# Minibinder design against a bacterial PBP family phospholipid-binding protein

Target, a bacterial PBP family phospholipid-binding protein: MQVTTSAINHGYFADKYGKRGEQFSPNGMPTYSIPFEILNPPENTQSFAVVLEDKDAITASGFVWTHWLIANLQRTSVKENESQQATDYVQGANSWASVLGKFDLKEASAYGGMAPPNCEHRYELIVYALDCKLELATGFRFNDLHFAMQGHILAQASVMGKYDV

Starting minibinder, 64 residues: SLLDAFLSDEERKAFRRLAVEIIQKMRKAIKALAPFMSPEEREAAEKMKKKVKRFLFREIMQPP

Backbone model:
């Protein structure tokens, strides 16, 4: 299994997918979500889970910042700017709703764009192929997804890109 | 920032909403005026929008 995205050019995510984009939620979260494709999933795949995360955010906030949490995706193609309108998968609360971000859970239950405050950060888009659908509701957190996936992961793949400060 | 020291969480949300509104109004104004601008004027307007957007994000919209 592989994951690809047209959002990355020469190792960098394009500006439009983060803080230098044109689209924001009412309280200022970047909302223009990245596209991606899933290639050659296992035959018995029933759903996908997706995590976009910034491990380099530890240097700024002290913890890994989650930017997008998806459960129960049942297709292999996600178009750009889908997150705000999508109804066919479940979206968790990203770290814009963290104790540091302080966004409302509902507003952060979508794609939250890349916004490194101190230097360029590396962002990883991780896809999990699962043997079932998960019992998760809108607003689930990364820990809920992590434990719900245990024992159900058939394969995983990732792609990484940088976003400038 | 000094603003963080004097503002409640609700007041910070209000400033974030205002910052988003300013960015959207700039975008709409530039789009509406573009047919009446020279190429140089359009470039200057886009540069000013980018500077204001960068400032508002850094000072108001960026999480701590």
């Amino acid at each position: 299994m592989q994951v690809t995205t047209s959002a990355i050019n020469h190792g960098y995510f394009a500006d439009k997918y983060g803080k230098r984009g044109e689209q924001f939620s009412p309280n200022g979260m970047p909302t223009y979500s990245i596209p991606f494709e899933i290639l050659n999933p296992p035959e018995n795949t029933q759903s996908f889970a997706v995590v976009l995360e910034d491990k380099d955010a530890i240097t700024a906030s002290g913890f890994v910042w989650t930017h997008w949490l998806i459960a129960n995706l049942q297709r292999t193609s996600v178009k750009e700017n889908e997150s705000q309108q999508a109804t066919d998968y479940v979206q968790g609360a990203n770290s814009w709703a963290s104790v540091l971000g302080k966004f409302d859970l509902k507003e952060a239950s979508a794609y939250g764009g890349m916004a490194p405050p101190n230097c360029e950060h590396r962002y990883e888009l991780i896809v999990y192929a699962l043997d079932c659908k998960l019992e998760l509701a809108t607003g689930f957190r990364f820990n809920d997804l992590h434990f719900a996936m245990q024992g159900h992961i058939l394969a995983q793949a990732s792609v990484m890109g940088k976003y400038d400060v | 920032s000094l603003l963080d020291a004097f503002l409640s969480d609700e007041e910070r949300k209000a400033f974030r909403r205002l910052a988003v509104e300013i960015i959207q109004k700039m975008r709409k104004a530039i789009k509406a005026l573009a047919p009446f601008m020279s190429p140089e004027e359009r470039e200057a307007a886009e540069k000013m929008k980018k500077k204001v957007k960068r400032f508002l994000f850094r000072e108001i919209m960026q999480p701590p």

The site consists mostly of target loops. One stretch, from K19 to P30, presents the acidic E22, the aromatic F24 and the polar N27. Another, from L100 to D104, includes the charged K102 and D104. The target's W65, W96 and A115 to P117 provide a largely nonpolar surface, close to a helix bearing A57, A60 and S61.

The starting binder meets this site with helix 2, helix 3 and a short C-terminal tail. All structures and binding effects described here are computed, and none has been tested experimentally. Mutations always refer to the binder, and each design is built on and compared with the current lead, the best design so far.

## Helix contacts and the tail

R16L with F57R is predicted to be strongly deleterious. In the starting design, R16 on helix 2 lies against target N27 and F103, while F57 on helix 3 nestles among target K19, F24, P30 and A115. The mutant cannot be placed reliably on the target. Putting a charge into the ring's mostly nonpolar niche is a plausible cause, although R16L may contribute.

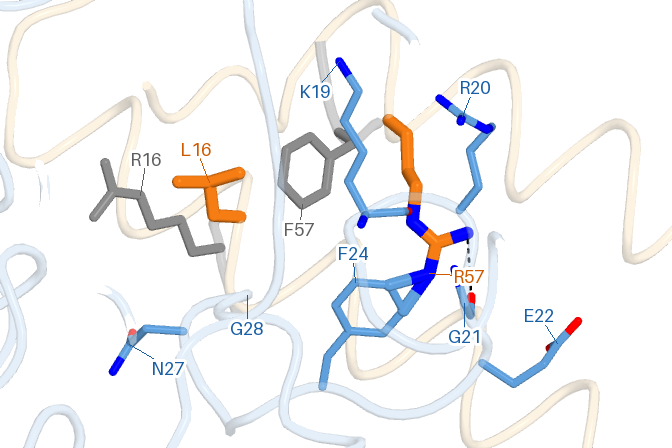
F57R and R16L near target K19, F24 and N27, with old side chains in gray, new ones in orange and target residues in blue. These views use one predicted model apiece and draw its polar contacts as dashes; the discussion ignores those that don't recur across predictions.

Combining R27Y and P63I gives a large predicted loss. Binder R27, on helix 2, only grazes target E22, whereas P63 in the tail rests on target W65 and W96. Proline stacks well against aromatic rings and restrains the backbone, so its removal may be the more costly change. The mutant has no dependable binding geometry against which to check this.

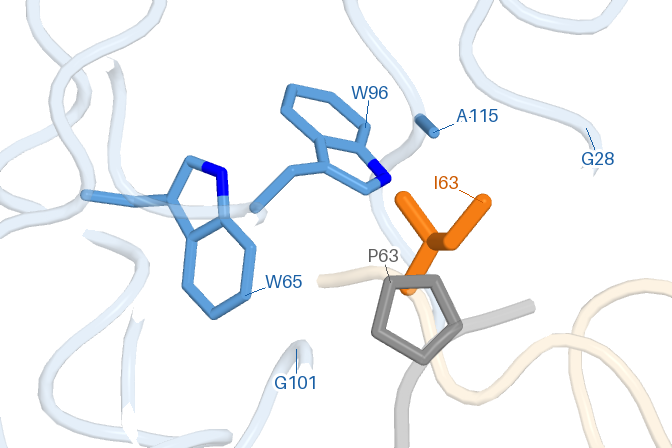
P63I beside target W65, W96 and A115.

Predicted binding is much weaker with Q62R and P64F. In the original tail, Q62 hydrogen-bonds to the backbone of target A115 and leans on target P117, and P64 contacts target L100. Both replacements are larger and one adds a charge, but the resulting complex is too uncertain to show which causes the trouble.

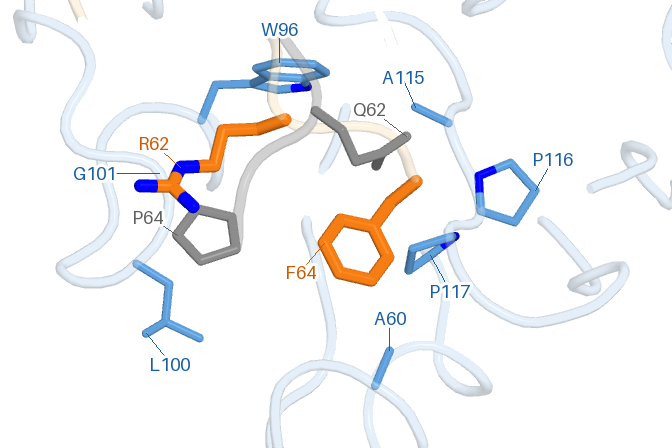
P64F and Q62R, overlaid on the earlier design's pose, near target L100, A115 and P117.

R17Y plus K53S is predicted to be very harmful. Binder R17 on helix 2 hydrogen-bonds to target N27, and K53 on helix 3 both hydrogen-bonds to the backbone of target G21 and forms a salt bridge with target E22. No trustworthy pose emerges for the mutant. Serine is short and uncharged, so it probably cannot take over lysine's roles.

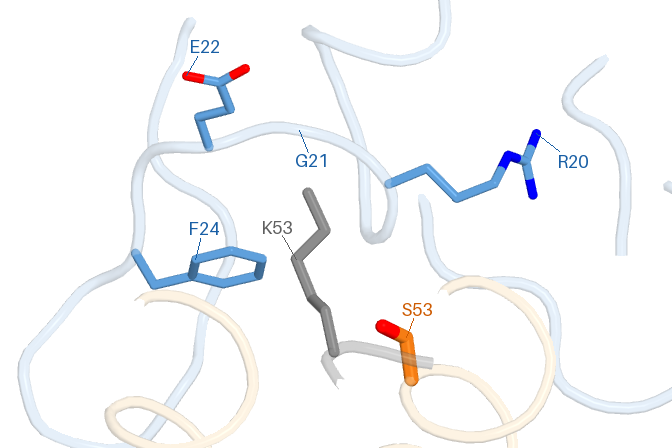
K53S facing target G21, E22 and F24.

A14E with R17Q is predicted to be beneficial, and this design becomes the current lead. Position 14 on helix 2 has no persistent target contact as either residue. Q17 keeps the hydrogen bond to target N27, so that bond needs no positive charge. The pair makes helix 2 less positive, but the contacts themselves do not explain the gain.

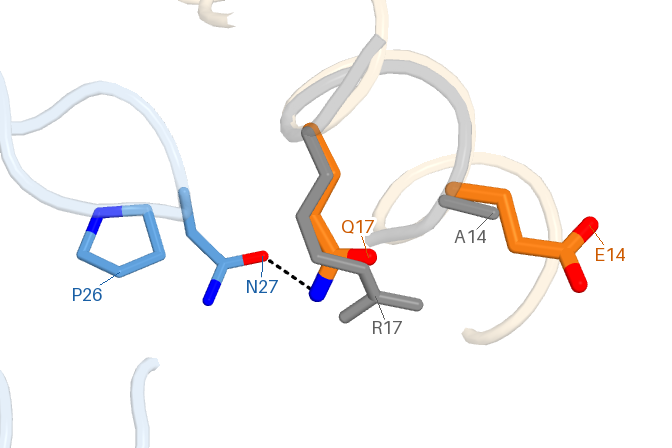
R17Q and A14E, with target P26 and N27.

M61L and P64F together bring a predicted gain, and both are carried forward. On helix 3, L61 retains methionine's contact with target G28 but not with F24. Where P64 touched target L100, F64 spreads across target A57, A60, S61, W65 and P117. This broader packing plausibly outweighs the loss of binder K53's contact with target F24 and Q62's hydrogen bond to target K19. Since P64F is tolerated here, suspicion for the earlier tail result shifts toward Q62R, though the backgrounds differ.

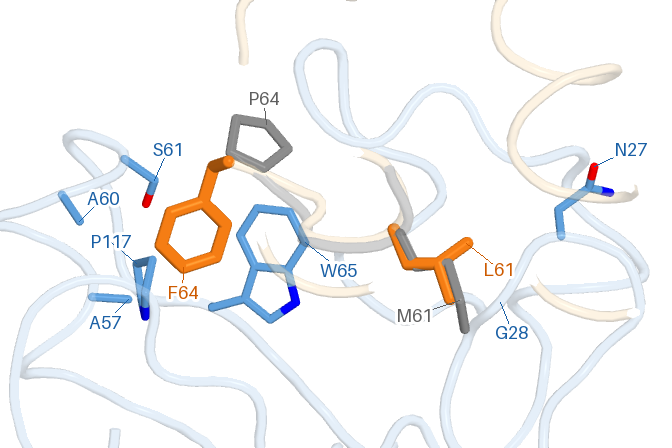
P64F and M61L, with target G28, A57, A60, S61, W65 and P117.

## Around target E22 and F24

I23F with K53R is predicted to be strongly deleterious. Binder I23 on helix 2 brushes target F24, but F23 finds no lasting contact. R53 lies against target R20, giving up lysine's bonds to target G21 and E22. The whole binder shifts: its V20 and Q24 gain contacts along this loop, while D9 loses its salt bridge to target K102, R16 leaves target N27 and F57 leaves target P30. Keeping a positive charge at 53 is not enough to preserve the interface in this pair.

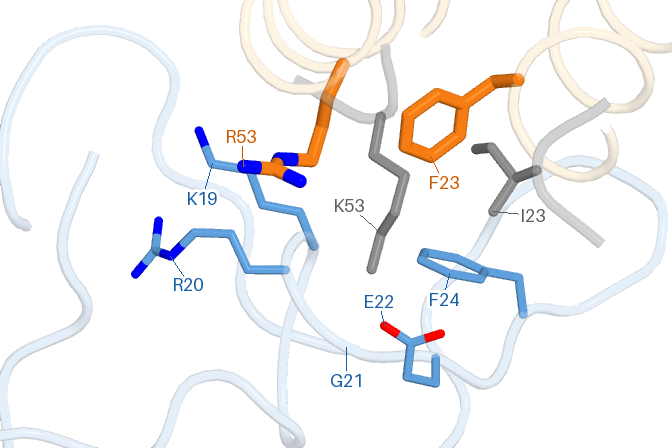
K53R and I23F near target R20, G21, E22 and F24.

With F15L and F57Q, predicted binding is weaker. Position 15 on helix 2 makes no sustained target contact before or after. Q57 touches target K19 and hydrogen-bonds to its backbone, but loses the ring's contacts with target F24, P30 and A115. Binder K49 and K53 also lose their salt bridges to target E22. The new hydrogen bond appears to be poor compensation.

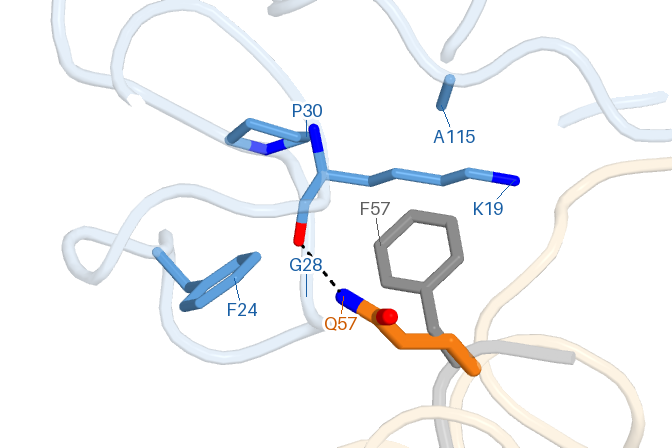
F57Q among target K19, F24, P30 and A115.

A large predicted loss follows from K53E and F57M, and the binder's placement becomes unreliable. Glutamate puts a negative charge where lysine paired with target E22, which probably causes repulsion. Methionine keeps position 57 hydrophobic but lacks the flat ring that fitted against target F24 and P30. Either change could be responsible.

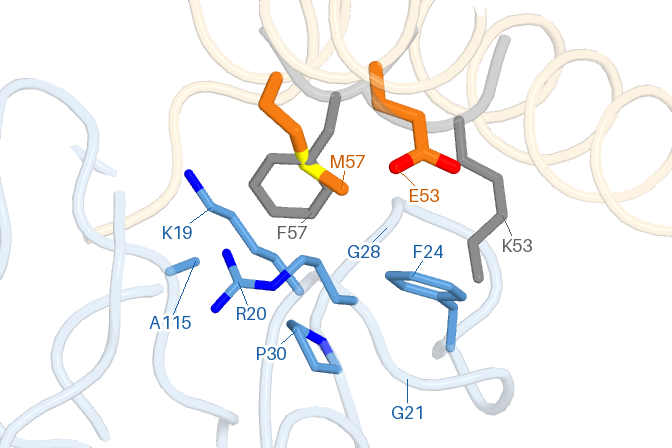
F57M and K53E beside target K19, G21, F24 and P30.

Q24E with L61I is predicted to be neutral, so the current lead stays. Binder position 24, on helix 2, trades a faint contact with target F24 for one with target E22, and I61 meets target G28 as leucine did. Other changes may cancel out. For example, binder F57 reaches target W96 and F64 reaches target G101, while D9 loses its salt bridge to target K102 and P63 parts from target W65.

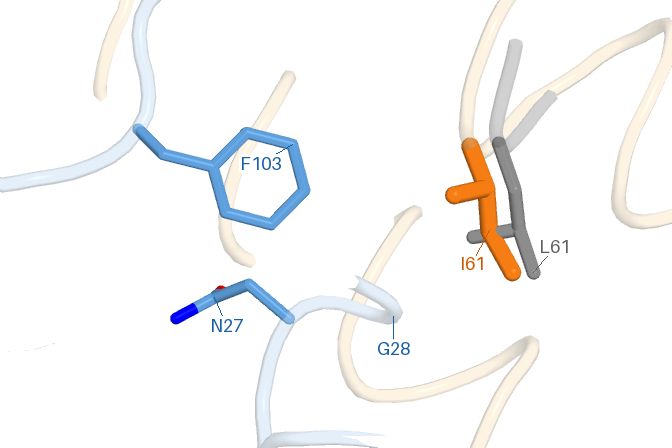
L61I near target N27, G28 and F103.

Predicted binding is stronger with M48A and K49Y, and both join the current lead. Neither residue at position 48 of helix 3 engages the target consistently. Next door, Y49 replaces lysine's salt bridge to target E22 with a hydrogen bond and packing against the same residue. Binder K53 regains contact with target F24, while R27 loses its packing against E22. Tyrosine may suit this spot by offering both a hydroxyl and a broad surface, though helix-favoring alanine could also help.

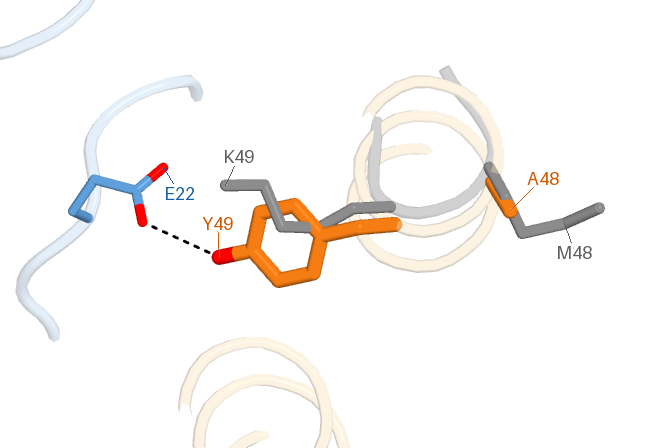
K49Y and M48A, with target E22.

Y49F plus K53G is predicted to be severely harmful, and no reliable complex is modeled. Phenylalanine lacks the hydroxyl available for bonding to target E22. Glycine removes the side chain that reached target G21, E22 and F24, and may also loosen helix 3. With so much lost at 53, the value of the hydroxyl alone remains unknown.

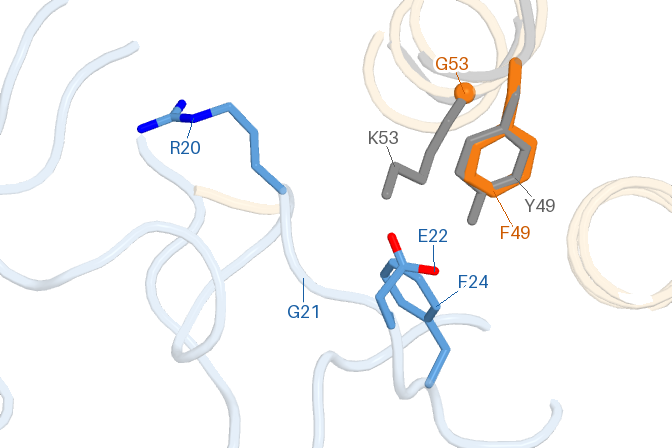
K53G and Y49F, overlaid on the earlier design's pose, near target G21, E22 and F24.

## Helix 2 and the pocket around target W65

Q17R and F64P, which restore two starting residues, give a predicted loss. R17 hydrogen-bonds to target N27 just as glutamine does. P64 holds on to target W65 and L100, both touched by F64 in the current lead, but no longer reaches A57, A60, S61 or P117. The smaller footprint is the likelier cause, even though binder Q62 gains a hydrogen bond to target K19 and P63 meets target A115.

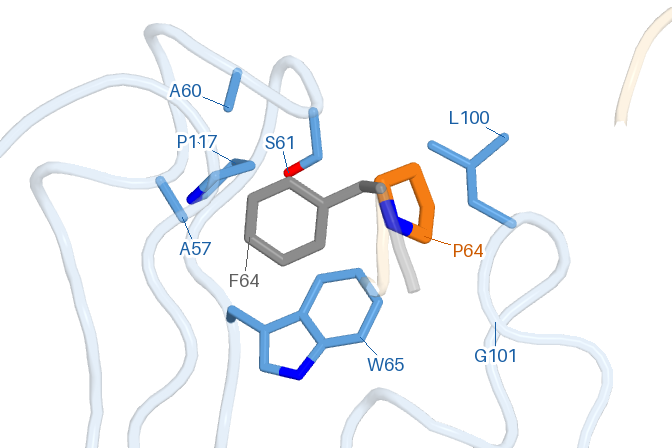
F64P among target A57, A60, S61, W65, L100 and P117.

R16H with I23L is predicted to be deleterious. H16 stays against target N27 and adds a hydrogen bond to its backbone, while L23 skims target F24 much as isoleucine did. Binder R12 and Q62 also gain contacts. The cost may lie on helix 3, where Y49 loses its hydrogen bond to target E22, K53 leaves target F24 and F57 leaves target A115.

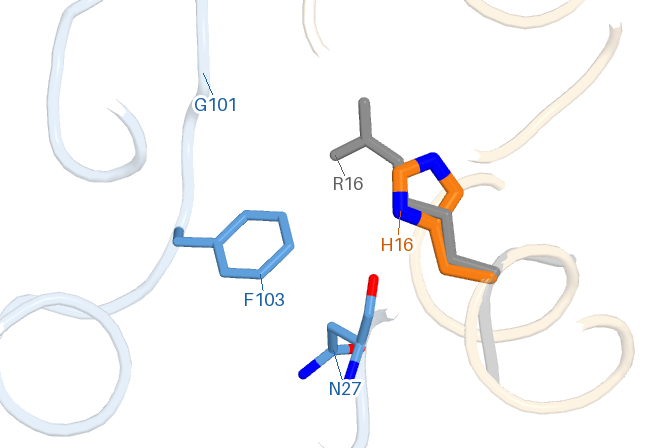
R16H beside target N27, G101 and F103.

R12W and K13Y, both on helix 2, make predicted binding far weaker. R12 sits close to the like charge of target K102, and tryptophan removes that pairing without finding a stable contact of its own. Y13 exchanges lysine's salt bridge to target D104 for a hydrogen bond to the backbone of target K102. Binder Q17 also loses its bond to target N27. These lost polar interactions may matter more than any relief from repulsion.

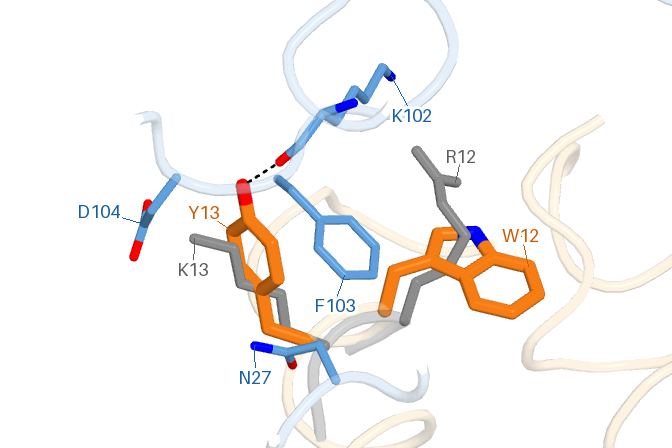
K13Y and R12W near target K102, F103 and D104.

The pair Q17R and F57Y is predicted to be harmful. Here R17 only brushes target P26 and N27, without glutamine's hydrogen bond. Y57 preserves the ring's contacts with target K19, F24, P30 and A115 and adds a hydrogen bond to the backbone of target G28. The contacts point toward position 17, although burying a hydroxyl at 57 could carry its own cost.

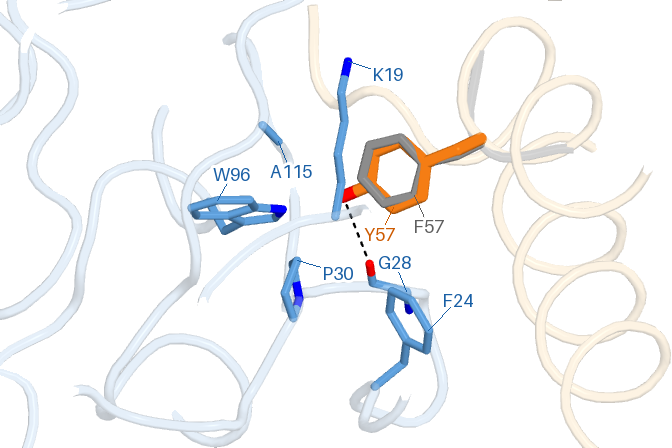
F57Y among target K19, F24, G28, P30 and A115.

Q17I with F64W produces a large predicted loss. Isoleucine's side chain cannot hydrogen-bond to target N27 and makes only glancing contact there and at P26. W64 covers most of phenylalanine's surface but misses target A57. The lost bond, a poorer fit of the bulkier ring, or both could account for the result.

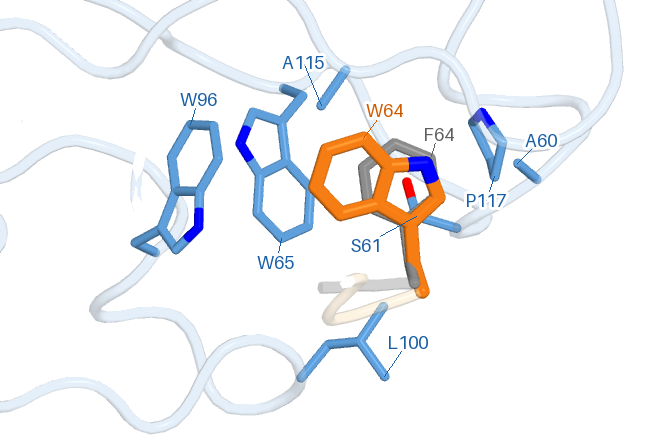
F64W beside target A60, S61, W65, L100 and P117.

Predicted binding is weaker for Q24K with F64P. Binder K24, like glutamine, hardly reaches target F24. P64 again contacts only target W65 and L100, giving up A57, A60, S61 and P117. Seeing the same retreat and a predicted loss with two different partner mutations supports the inference that phenylalanine suits this pocket better than proline.

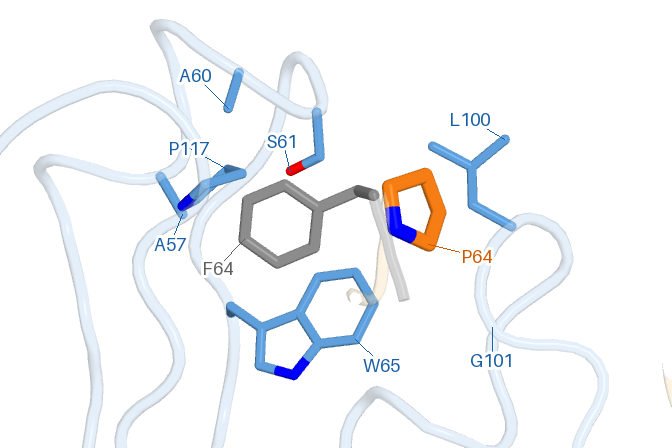
F64P, with target A57, A60, S61, W65, L100 and P117.

R12K plus I23T is predicted to be strongly deleterious. K12 no longer sits close to target K102, and T23 loses isoleucine's light touch on target F24. Such small contact changes do not explain the size of the effect. Threonine might disturb helix 2 or the binder's own hydrophobic packing, but that is conjecture.

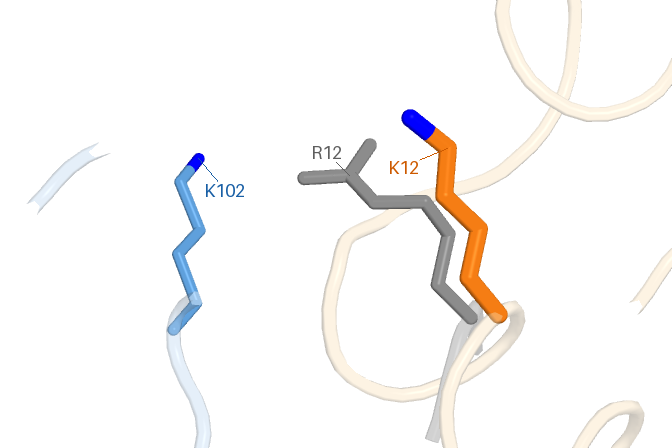
R12K near target K102.

## The whole interface

The best design overall carries A14E, R17Q, M48A, K49Y, M61L and P64F. Its predicted binding is much stronger than that of the starting design, and its interface is modeled with confidence.

Final sequence: SLLDAFLSDEERKEFRQLAVEIIQKMRKAIKALAPFMSPEEREAAEKAYKKVKRFLFREILQPF

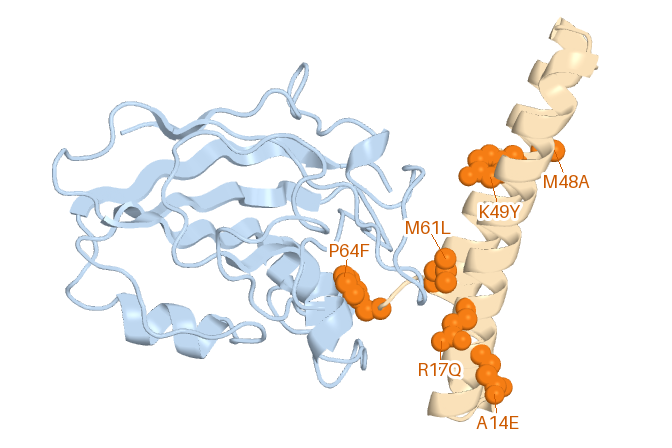
The final complex, with the target in pale blue, the binder in pale orange and side chains that differ from the start as orange spheres.

Because mutations come in pairs, preferences at single positions are inferences. The predictions favor ring-shaped, nonpolar side chains at three binder positions: F57 against target K19, F24, P30 and A115, P63 against target W65 and W96, and F64 in the pocket around target A60, W65 and P117. Between them, position 61 appears to accept leucine or isoleucine, and Q62 supplies a hydrogen bond to the backbone of target A115.

Around this packing, the predictions favor specific polar partners. Target E22 is best served by tyrosine at binder position 49 and lysine at 53, with binder R27 adding a salt bridge in the final model. Target N27 pairs with glutamine at 17 and arginine at 16. Binder D9 and K13 complement the charges of target K102 and D104.

The predictions disfavor replacing binder K53 or F57: every design that does so shows a predicted loss, even with the similar residues arginine and tyrosine. The same holds for binder I23, despite its slight contact with the target. They also argue against giving up the hydrogen bond at 17 or the salt bridge at 13, and against exchanging F64 for the smaller proline or the bulkier tryptophan.